# Fitting an antibody to a transposase domain protein

A tyrosine near the target's N terminus sits between the two chains of an antibody Fv, hydrogen-bonded to a glutamine from each. The target is a transposase IS891/IS1136/IS1341 domain-containing protein from Calotrichaceae. All structures and binding effects here are computed predictions, not laboratory measurements.

Target sequence: MSYIHLICQFWAHRFPFWGICQLQFDPKQKTLYFYCQTPAKRTTISKDADAIANLDIGIEQFVVVQQGYPDIVIQKR

Starting Fv: VH: QVQLQQSRAELARPGASVKMSCKASGYTSGVYFIQWVKQRPGQALEWIGYIFPSDGDAKNNQKFKDKATLTADKSSSTAYMQLSSLTSDDSAVYYCARVSFAVEYWGQGTTLTVSS VL: DIVLTQSPAILSVTPGDSVSLSCRASQSVDSELHWYQQRSHESPRLLITYASSLQSGIPSRFSGNGSGTDFTLNINSVETEDFGMYFCQQAYDTPFTFGGGTKLEIK

Modelled complex:
């Protein structure tokens, strides 16, 4: 179990308003992807864009992905 | 700037126990774990284990399972390590580090001296 | 446990030299390899994450490369502040082991 896997496992338990989303971290681009299971989850995460942009976790950008919808890109502020 | 403040140097007798602390100052919310690392003088770093301070989920290196106990206090964002049954081999500097996806913050270290 | 073997154990150089430090893993750790600097009497300082990603605030003379089992930390034009110990750590699987270190010292 790696650093990334440990941190991703706790994400869904630590942020219940975001629900269960599949997380994927790209260390080369320091990008965290949220693969949403429903459009409602995409909307819920996007409402927290300000809070997400200010997280001190070493991420440069956050990408919310939902099949059938445009990606939402949130830059680290 | 996040700073990890570790508890003061400890002097202990063989067979005793000590409990050290690691607390973030200037901390913001996030997802991270605290790792603990041992360094004897002039030697390499040894990984002791991790703890998620948010819920106390922890795992020790098997080498330290009977030596180190990792706990946390969620309300104060403080991680603790208790070392038991101390011997001279436990004399070292102990570091904590806050680890997230691609950023780490290290404490200043706590020196433990075990002398007979 | 995954064993990390660093070489050389000691590297004596003059400021201005360029050097490469090796870290070899006993099994593949993909790119889950971090590099740390530790100056005398200081805490470890993270330099490189995930084999090649330079940390914010670290001078660009530091770079890293490798994947799988063989990793390299490069220091182009060593400065006097660079002398000290260098460690690799694998972040692939618990226990997250460290290498034995390379001491970079002035010739």
């Amino acid at each position: 179990m790696s650093y990334i896997h440990l941190i991703c496992q706790f994400w869904a338990h630590r942020f219940p308003f975001w629900g269960i989303c599949q997380l994927q971290f790209d260390p080369k681009q320091k990008t965290l992807y949220f693969y949403c299971q429903t459009p409602a989850k995409r909307t819920t995460i996007s409402k927290d864009a300000d809070a997400i942009a200010n997280l001190d976790i070493g991420i440069e950008q956050f990408v919310v992905v939902q099949q059938g919808y445009p990606d939402i890109v949130i830059q680290k502020r | 700037q996040v700073q990890l403040q570790q508890s003061r140097a400890e002097l202990a007798r063989p067979g005793a126990s000590v409990k050290m602390s690691c607390k973030a100052s200037g901390y913001t919310s996030g997802v991270y774990f605290i790792q603990w690392v041992k360094q004897r003088p002039g030697q390499a770093l040894e990984w002791i284990g991790y703890i998620f301070p948010s819920d106390g989920d922890a795992k020790n290196n098997q080498k330290f399972k009977d030596k180190a106990t990792l706990t946390a206090d969620k309300s104060s964002s403080t991680a603790y390590m208790q070392l038991s049954s101390l011997t001279s081999d436990d004399s070292a500097v102990y570091y904590c580090a806050r680890v997230s996806f691609a950023v780490e913050y290290w404490g200043q270290g706590t020196t433990l001296t075990v002398s007979s | 446990d995954i064993v990390l073997t660093q070489s050389p154990a000691i590297l004596s150089v003059t400021p201005g030299d360029s050097v490469s430090l090796s870290c070899r893993a006993s099994q593949s750790v993909d790119s889950e390899l971090h590099w740390y600097q530790q100056r005398s009497h200081e805490s470890p300082r993270l330099l490189i994450t995930y084999a090649s990603s330079l940390q914010s605030g670290i001078p660009s003379r530091f770079s890293g490369n490798g994947s799988g089992t063989d990793f390299t930390l490069n220091i182009n034009s060593v400065e006097t502040e660079d002398f000290g110990m260098y460690f690799c750590q694998q972040a692939y699987d618990t226990p997250f082991t460290f290498g034995g270190g390379t001491k970079l010292e002035i010739k």

Numbering runs sequentially along each chain, not by an antibody scheme. Each mutant is made from the parent, the best design so far, which changes only when a mutant improves on it. Replacements come in pairs, so each outcome belongs to the pair.

## Around target Y3 and F25

Light-chain Y50→I replaces a ring lying against target I4, F25 and P27, and light-chain Q89→I replaces a hydrogen-bond partner of target Y3. Does predicted binding get worse or better?

Result: Worse, most likely. I50 reaches only P27, and I89 just grazes Y3. The lost ring, the lost hydrogen bond or both may be responsible.

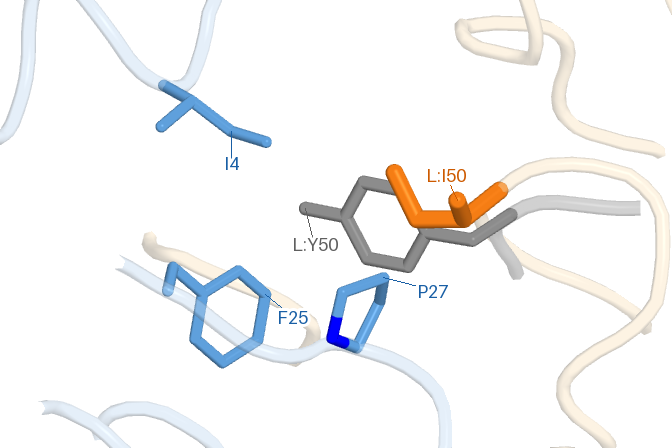
Light-chain Y50→I beside target I4, F25 and P27, with the old side chain gray, the new one orange and target residues blue. Only one of the repeated predictions is pictured each time, with dashes for its possible hydrogen bonds; the text goes by what most predictions agree on, which may be fewer bonds.

Heavy-chain F33→Y adds a hydroxyl to a ring touching target Y3 and I7, while light-chain S52→T alters a residue with no steady contact. Which direction does predicted binding move?

Result: Downward. The mutant cannot be placed reliably on the target, so there are no contacts to explain why.

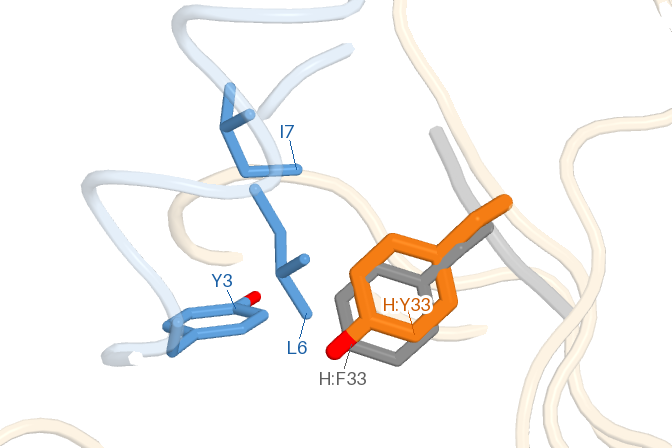
Heavy-chain F33→Y with target Y3, L6 and I7.

In CDR-H3, heavy-chain F101 touches target I7, C8, W11, F25, L32, I57 and I59, and heavy-chain A102 touches target K30 and G58. Both form backbone hydrogen bonds with I57. Is F101→L with A102→M a gain-of-affinity pair?

Result: Yes, predicted affinity improves, and this mutant becomes the parent. L101 keeps only F25 and L32, while M102 retains alanine's contacts and adds target F25 and P27. Methionine's flexible, nonpolar reach may outweigh the loss of the ring.

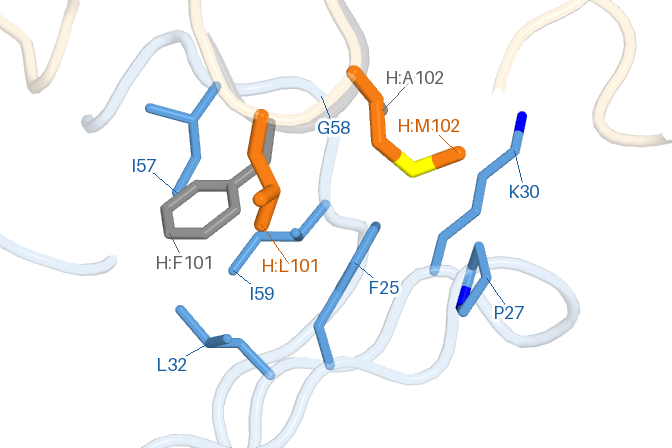
Heavy-chain F101→L and A102→M among target F25, P27, K30, L32 and I57.

## Along the target's N-terminal helix

Heavy-chain S54→L changes a CDR-H2 neighbour of target F10, and light-chain T94→L changes a CDR-L3 residue whose backbone bonds to target M1. Is this mutant predicted to bind better, worse or the same as the parent?

Result: About the same, so neither replacement is kept. L54 adds target H13, and L94 rests on M1 while keeping the bond. These additions may be too peripheral to matter.

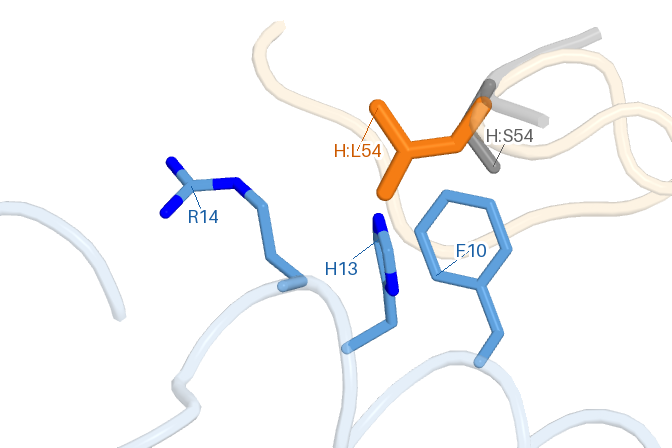
Heavy-chain S54→L near target F10, H13 and R14.

Light-chain Q89 hydrogen-bonds to target Y3, and light-chain A91 both touches Y3 and bonds to its backbone. Will Q89→Y with A91→V let the binder engage the target more strongly?

Result: No, about as strongly in the prediction, and the parent stays. Both bonds survive, and Y89 also leans on Y3. The pocket seems to tolerate extra bulk without rewarding it.

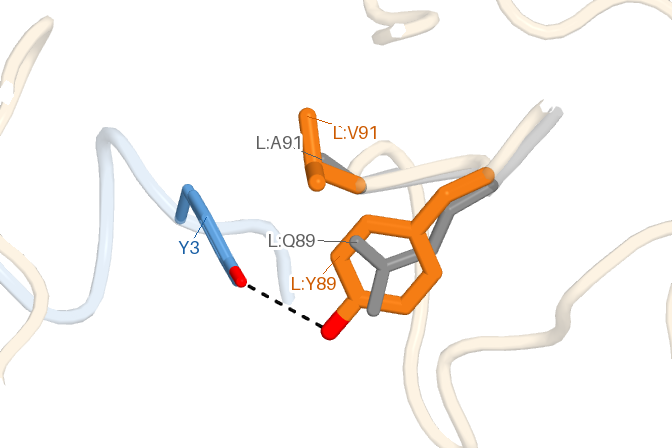
Light-chain Q89→Y and A91→V around target Y3.

Heavy-chain F33→L removes a ring that now touches target Y3, L6 and I7, and heavy-chain Y50→S removes another beside L6. Does predicted binding get worse or better?

Result: Far worse, most likely. L33 holds only L6, and S50 makes no lasting contact. Heavy-chain K59 now meets L6, but probably cannot replace aromatic cover on this hydrophobic helix face.

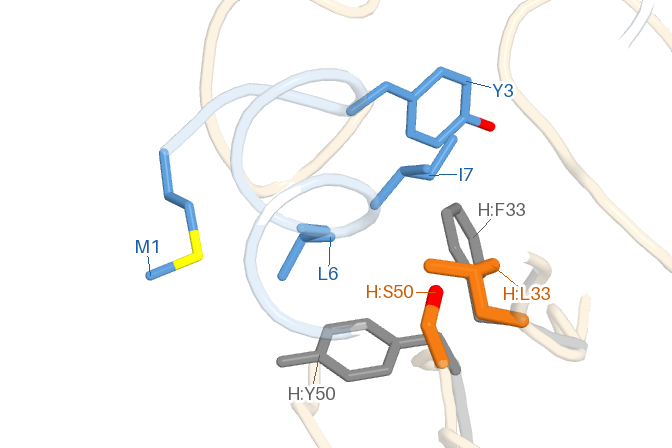
Heavy-chain F33→L and Y50→S with target M1, Y3, L6 and I7.

## The helix and the neighbouring loops

Heavy-chain S54→Y enlarges the serine beside target F10, and light-chain S53→K replaces one bonded to the backbone of target P27. Which way does predicted binding move?

Result: Downward. Y54 spans target F10, H13 and R14, while K53 shifts its bond to the backbone of target K28 and lies against that residue. Heavy-chain M102 loses P27, and light-chain T94 loses its bond to target M1. Those losses, or the meeting of two lysines, may outweigh the gains.

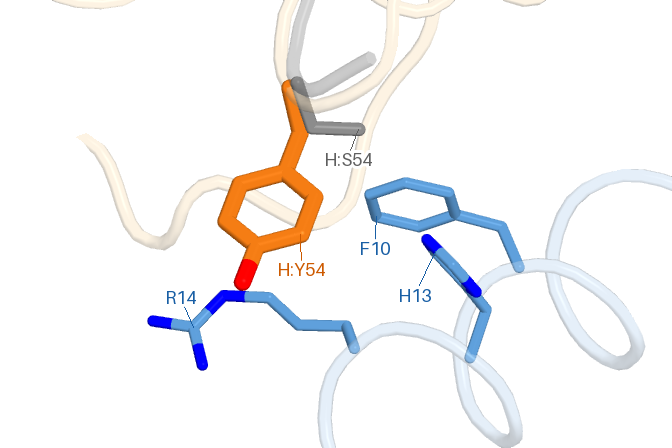
Heavy-chain S54→Y beside target F10, H13 and R14.

Heavy-chain V31 in CDR-H1 sits among target I7, F10, W11, R14 and L55, and light-chain D93 bonds to the backbone of target M1. Is V31→F with D93→S a gain-of-affinity pair?

Result: No, it reduces predicted affinity. F31 keeps W11 and L55 but trades the others for target F15 and W18, and S93 only brushes target M1 and S2. The ring may be too large for valine's niche, and the missing bond may also cost.

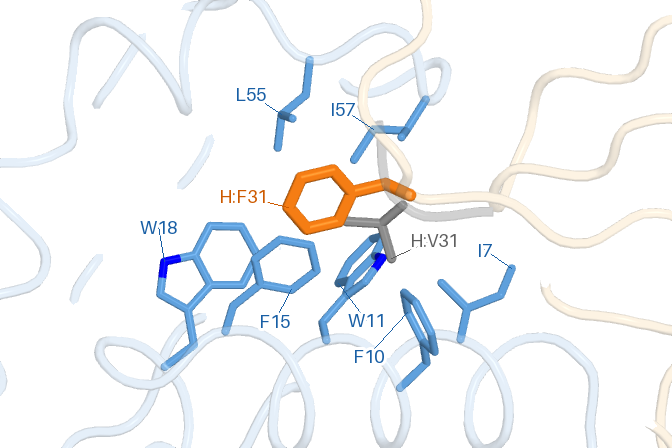
Heavy-chain V31→F amid target I7, F10, W11, F15, W18 and L55.

Heavy-chain M102→D puts a charge where methionine touches target F25, P27, K30 and G58, and light-chain H34→R puts one where histidine touches target Y3. Is predicted binding better, worse or the same?

Result: Worse. R34 still meets Y3, and D102 forms a salt bridge with K30 but gives up P27, while heavy-chain L101 loses F25. A salt bridge may not repay the cost of stripping water from charges at these largely nonpolar sites.

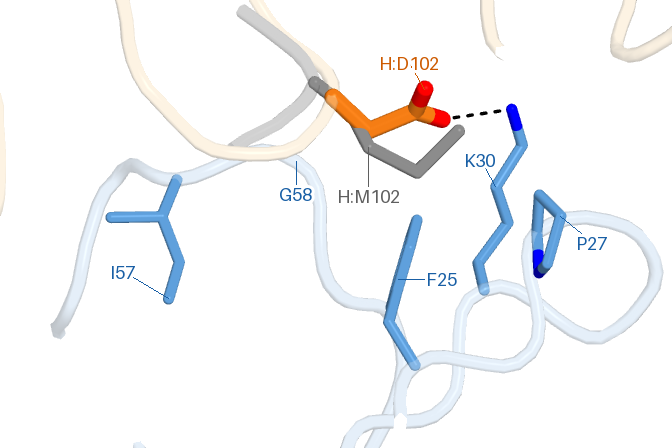
Heavy-chain M102→D with target F25, P27, K30, I57 and G58.

Heavy-chain S100→P alters a residue resting on target I57, and heavy-chain L101→N alters one against target F25 and L32. Will this pair let the binder engage more strongly?

Result: No, far less strongly by prediction, and no dependable bound structure emerges. Proline may distort CDR-H3, and asparagine may be too polar for the patch, but there are no contacts to check either idea.

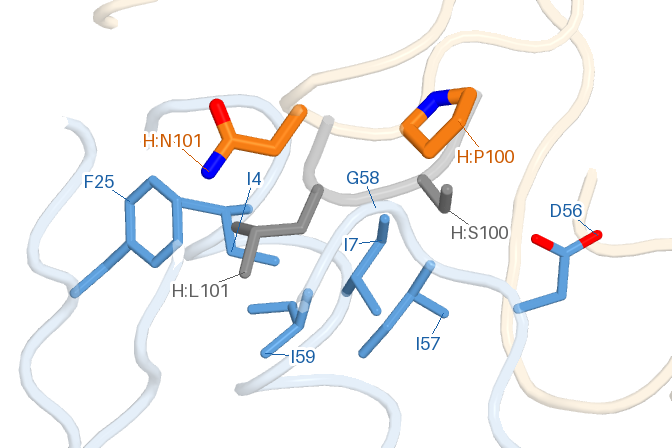
Heavy-chain S100→P and L101→N with target I7, F25, D56, I57 and I59.

## Around target F10, P27 and D56

In CDR-H2, heavy-chain F52→L trims a side chain touching target L6 and F10, and heavy-chain D57→E lengthens one with no steady partner. Does predicted binding get worse or better?

Result: Better, most likely, and this mutant becomes the parent. L52 keeps both contacts and adds target Q9, to which E57 now hydrogen-bonds. Glutamate's extra methylene plausibly supplies the reach, and leucine may make room.

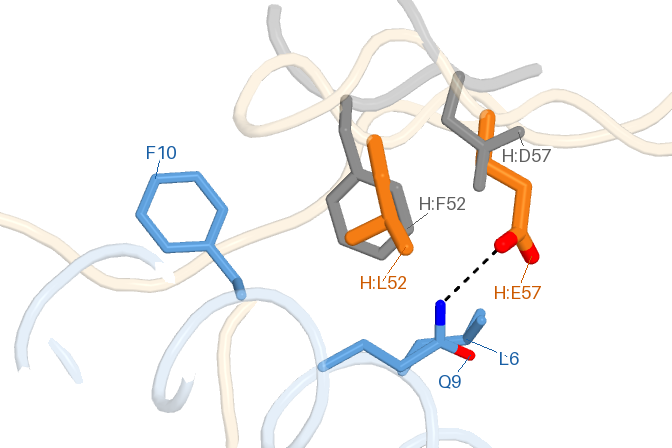
Heavy-chain F52→L and D57→E beside target L6, Q9 and F10.

Heavy-chain Y32→F takes the hydroxyl off a ring now touching target F10, and light-chain Y50→N replaces the ring over target F25 and P27. Which direction does predicted binding move?

Result: Sharply downward. F32 still meets F10, but N50 keeps only P27, and heavy-chain S100 loses a bond to the backbone of target D56. As with isoleucine at light-chain 50, uncovering F25 is a plausible cause, though neither mutant isolates it.

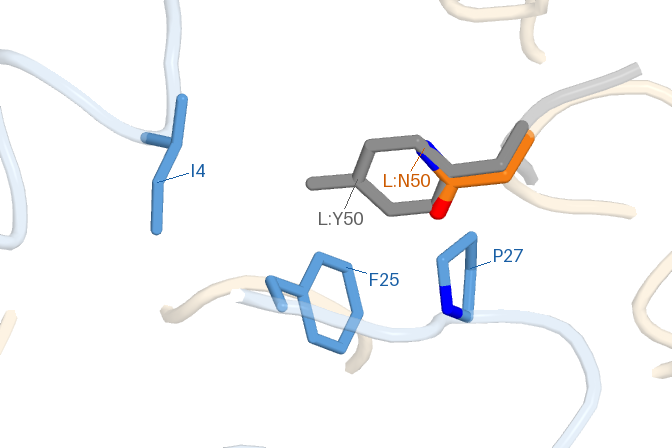
Light-chain Y50→N near target I4, F25 and P27.

Heavy-chain S100 bonds to the backbone of target D56 and touches target I57, while light-chain F96 contacts target M1, S2, Y3 and L6. Does S100→N with F96→W bring a gain in affinity?

Result: No, computed affinity falls. Both positions keep their contacts, and W96 adds a bond to the M1 backbone. Heavy-chain V31 loses target L55, but the contacts do not clearly explain the decline.

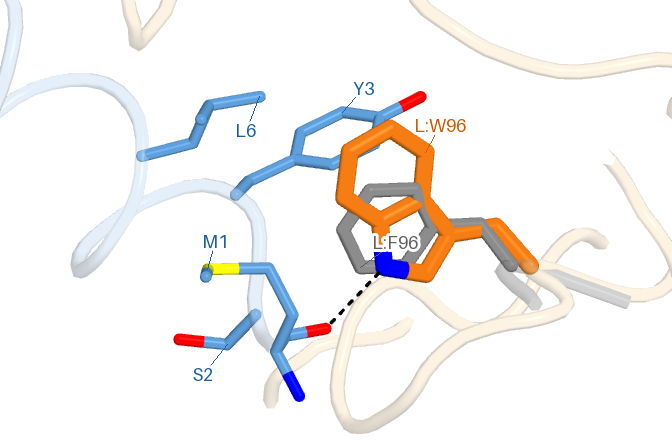
Light-chain F96→W with target M1, S2, Y3 and L6.

Heavy-chain V31→F enlarges a residue against target I7, F10, W11 and L55, and heavy-chain L52→Y enlarges one against target L6, Q9 and F10. Is this mutant predicted to bind better, worse or the same?

Result: Far worse. F31 exchanges I7 and L55 for target R14, F15 and I57. Y52 bonds to Q9 and the L6 backbone, but heavy-chain E57 loses its own bond to Q9. Two added rings may crowd the helix.

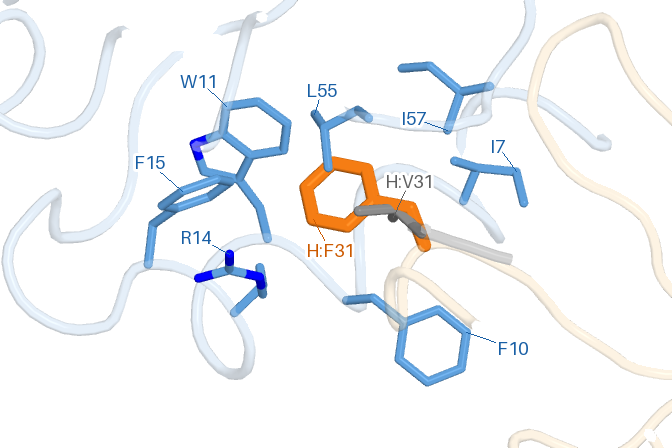
Heavy-chain V31→F among target I7, F10, W11, R14, F15, L55 and I57.

Heavy-chain S54→G removes a side chain touching target F10 and H13, and heavy-chain S100→R replaces the serine against target D56 and I57. Will the binder engage more strongly?

Result: No, it is expected to engage far less strongly. R100 adds target I7 and a salt bridge with D56, but G54 loses touch with the target. Heavy-chain V31 also lets go of target W11 and L55, and heavy-chain Y32 of F10, suggesting that the pair unsettles CDR-H1.

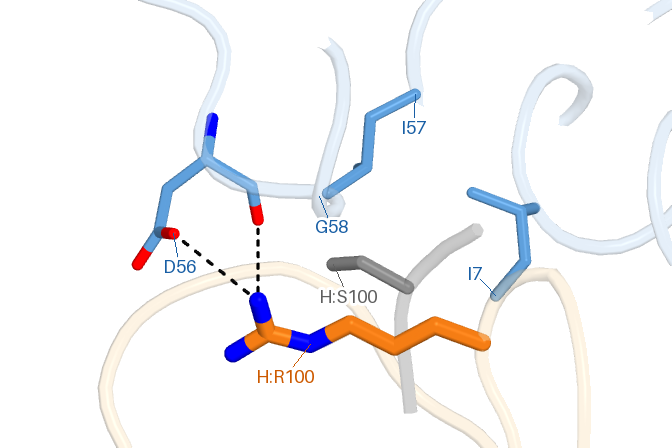
Heavy-chain S100→R beside target I7, D56, I57 and G58.

Heavy-chain Y32→W widens the ring on target F10, and heavy-chain Y50→V shrinks the side chain on target L6. Does predicted binding get worse or better?

Result: Worse, most likely. Both contacts persist, so the cause is unclear. Valine may cover L6 less fully, and heavy-chain V31 again loses target L55.

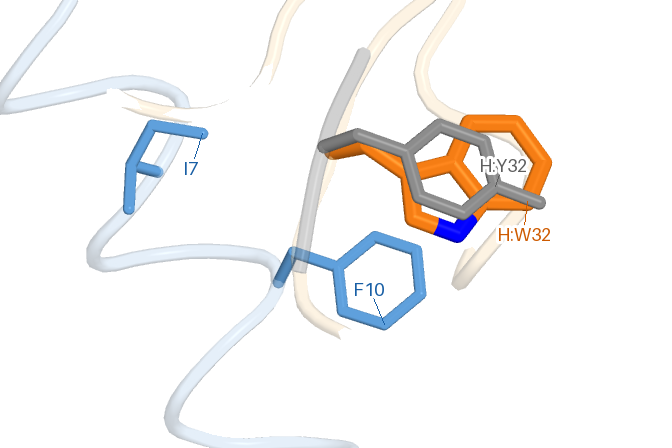
Heavy-chain Y32→W with target I7 and F10.

## The whole interface

The best design carries heavy-chain F52→L, D57→E, F101→L and A102→M with the original light chain. It is predicted to bind far better than the starting Fv, and its interface is modelled with confidence.

Final Fv: VH: QVQLQQSRAELARPGASVKMSCKASGYTSGVYFIQWVKQRPGQALEWIGYILPSDGEAKNNQKFKDKATLTADKSSSTAYMQLSSLTSDDSAVYYCARVSLMVEYWGQGTTLTVSS VL: DIVLTQSPAILSVTPGDSVSLSCRASQSVDSELHWYQQRSHESPRLLITYASSLQSGIPSRFSGNGSGTDFTLNINSVETEDFGMYFCQQAYDTPFTFGGGTKLEIK

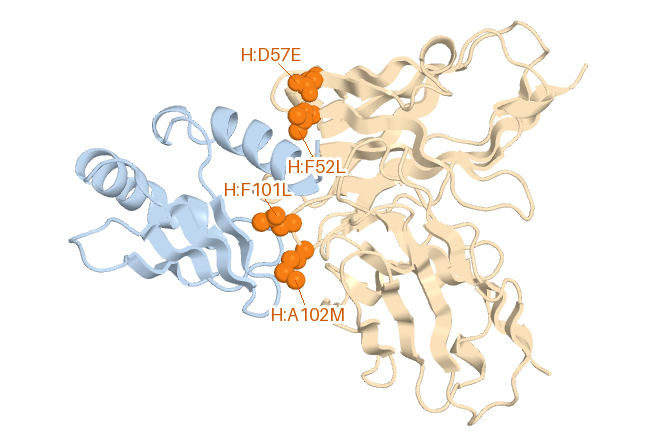
The final complex, with the target pale blue, the binder pale orange and the side chains that differ from the start as orange spheres.

Around target Y3 and L6, the predictions favor an aromatic wall of heavy-chain F33 and Y50 and light-chain F96, with hydrogen bonds to Y3 from heavy-chain Q35 and light-chain Q89. Farther along the helix, they favor modest aliphatic side chains at heavy-chain 31 and 52, and a glutamate at heavy-chain 57 that reaches target Q9.

On the patch around target F25 and P27, they favor flexible, nonpolar heavy-chain L101 and M102 alongside the ring of light-chain Y50. Beside target D56 and I57, they favor keeping the small serine at heavy-chain 100.

With the caution that every replacement has a partner, the predictions disfavor shrinking either chain's Y50, altering heavy-chain F33, putting a ring at heavy-chain 31, or making heavy-chain 101 or 102 polar. They also disfavor new salt bridges and hydrogen bonds that come at the expense of existing hydrophobic packing.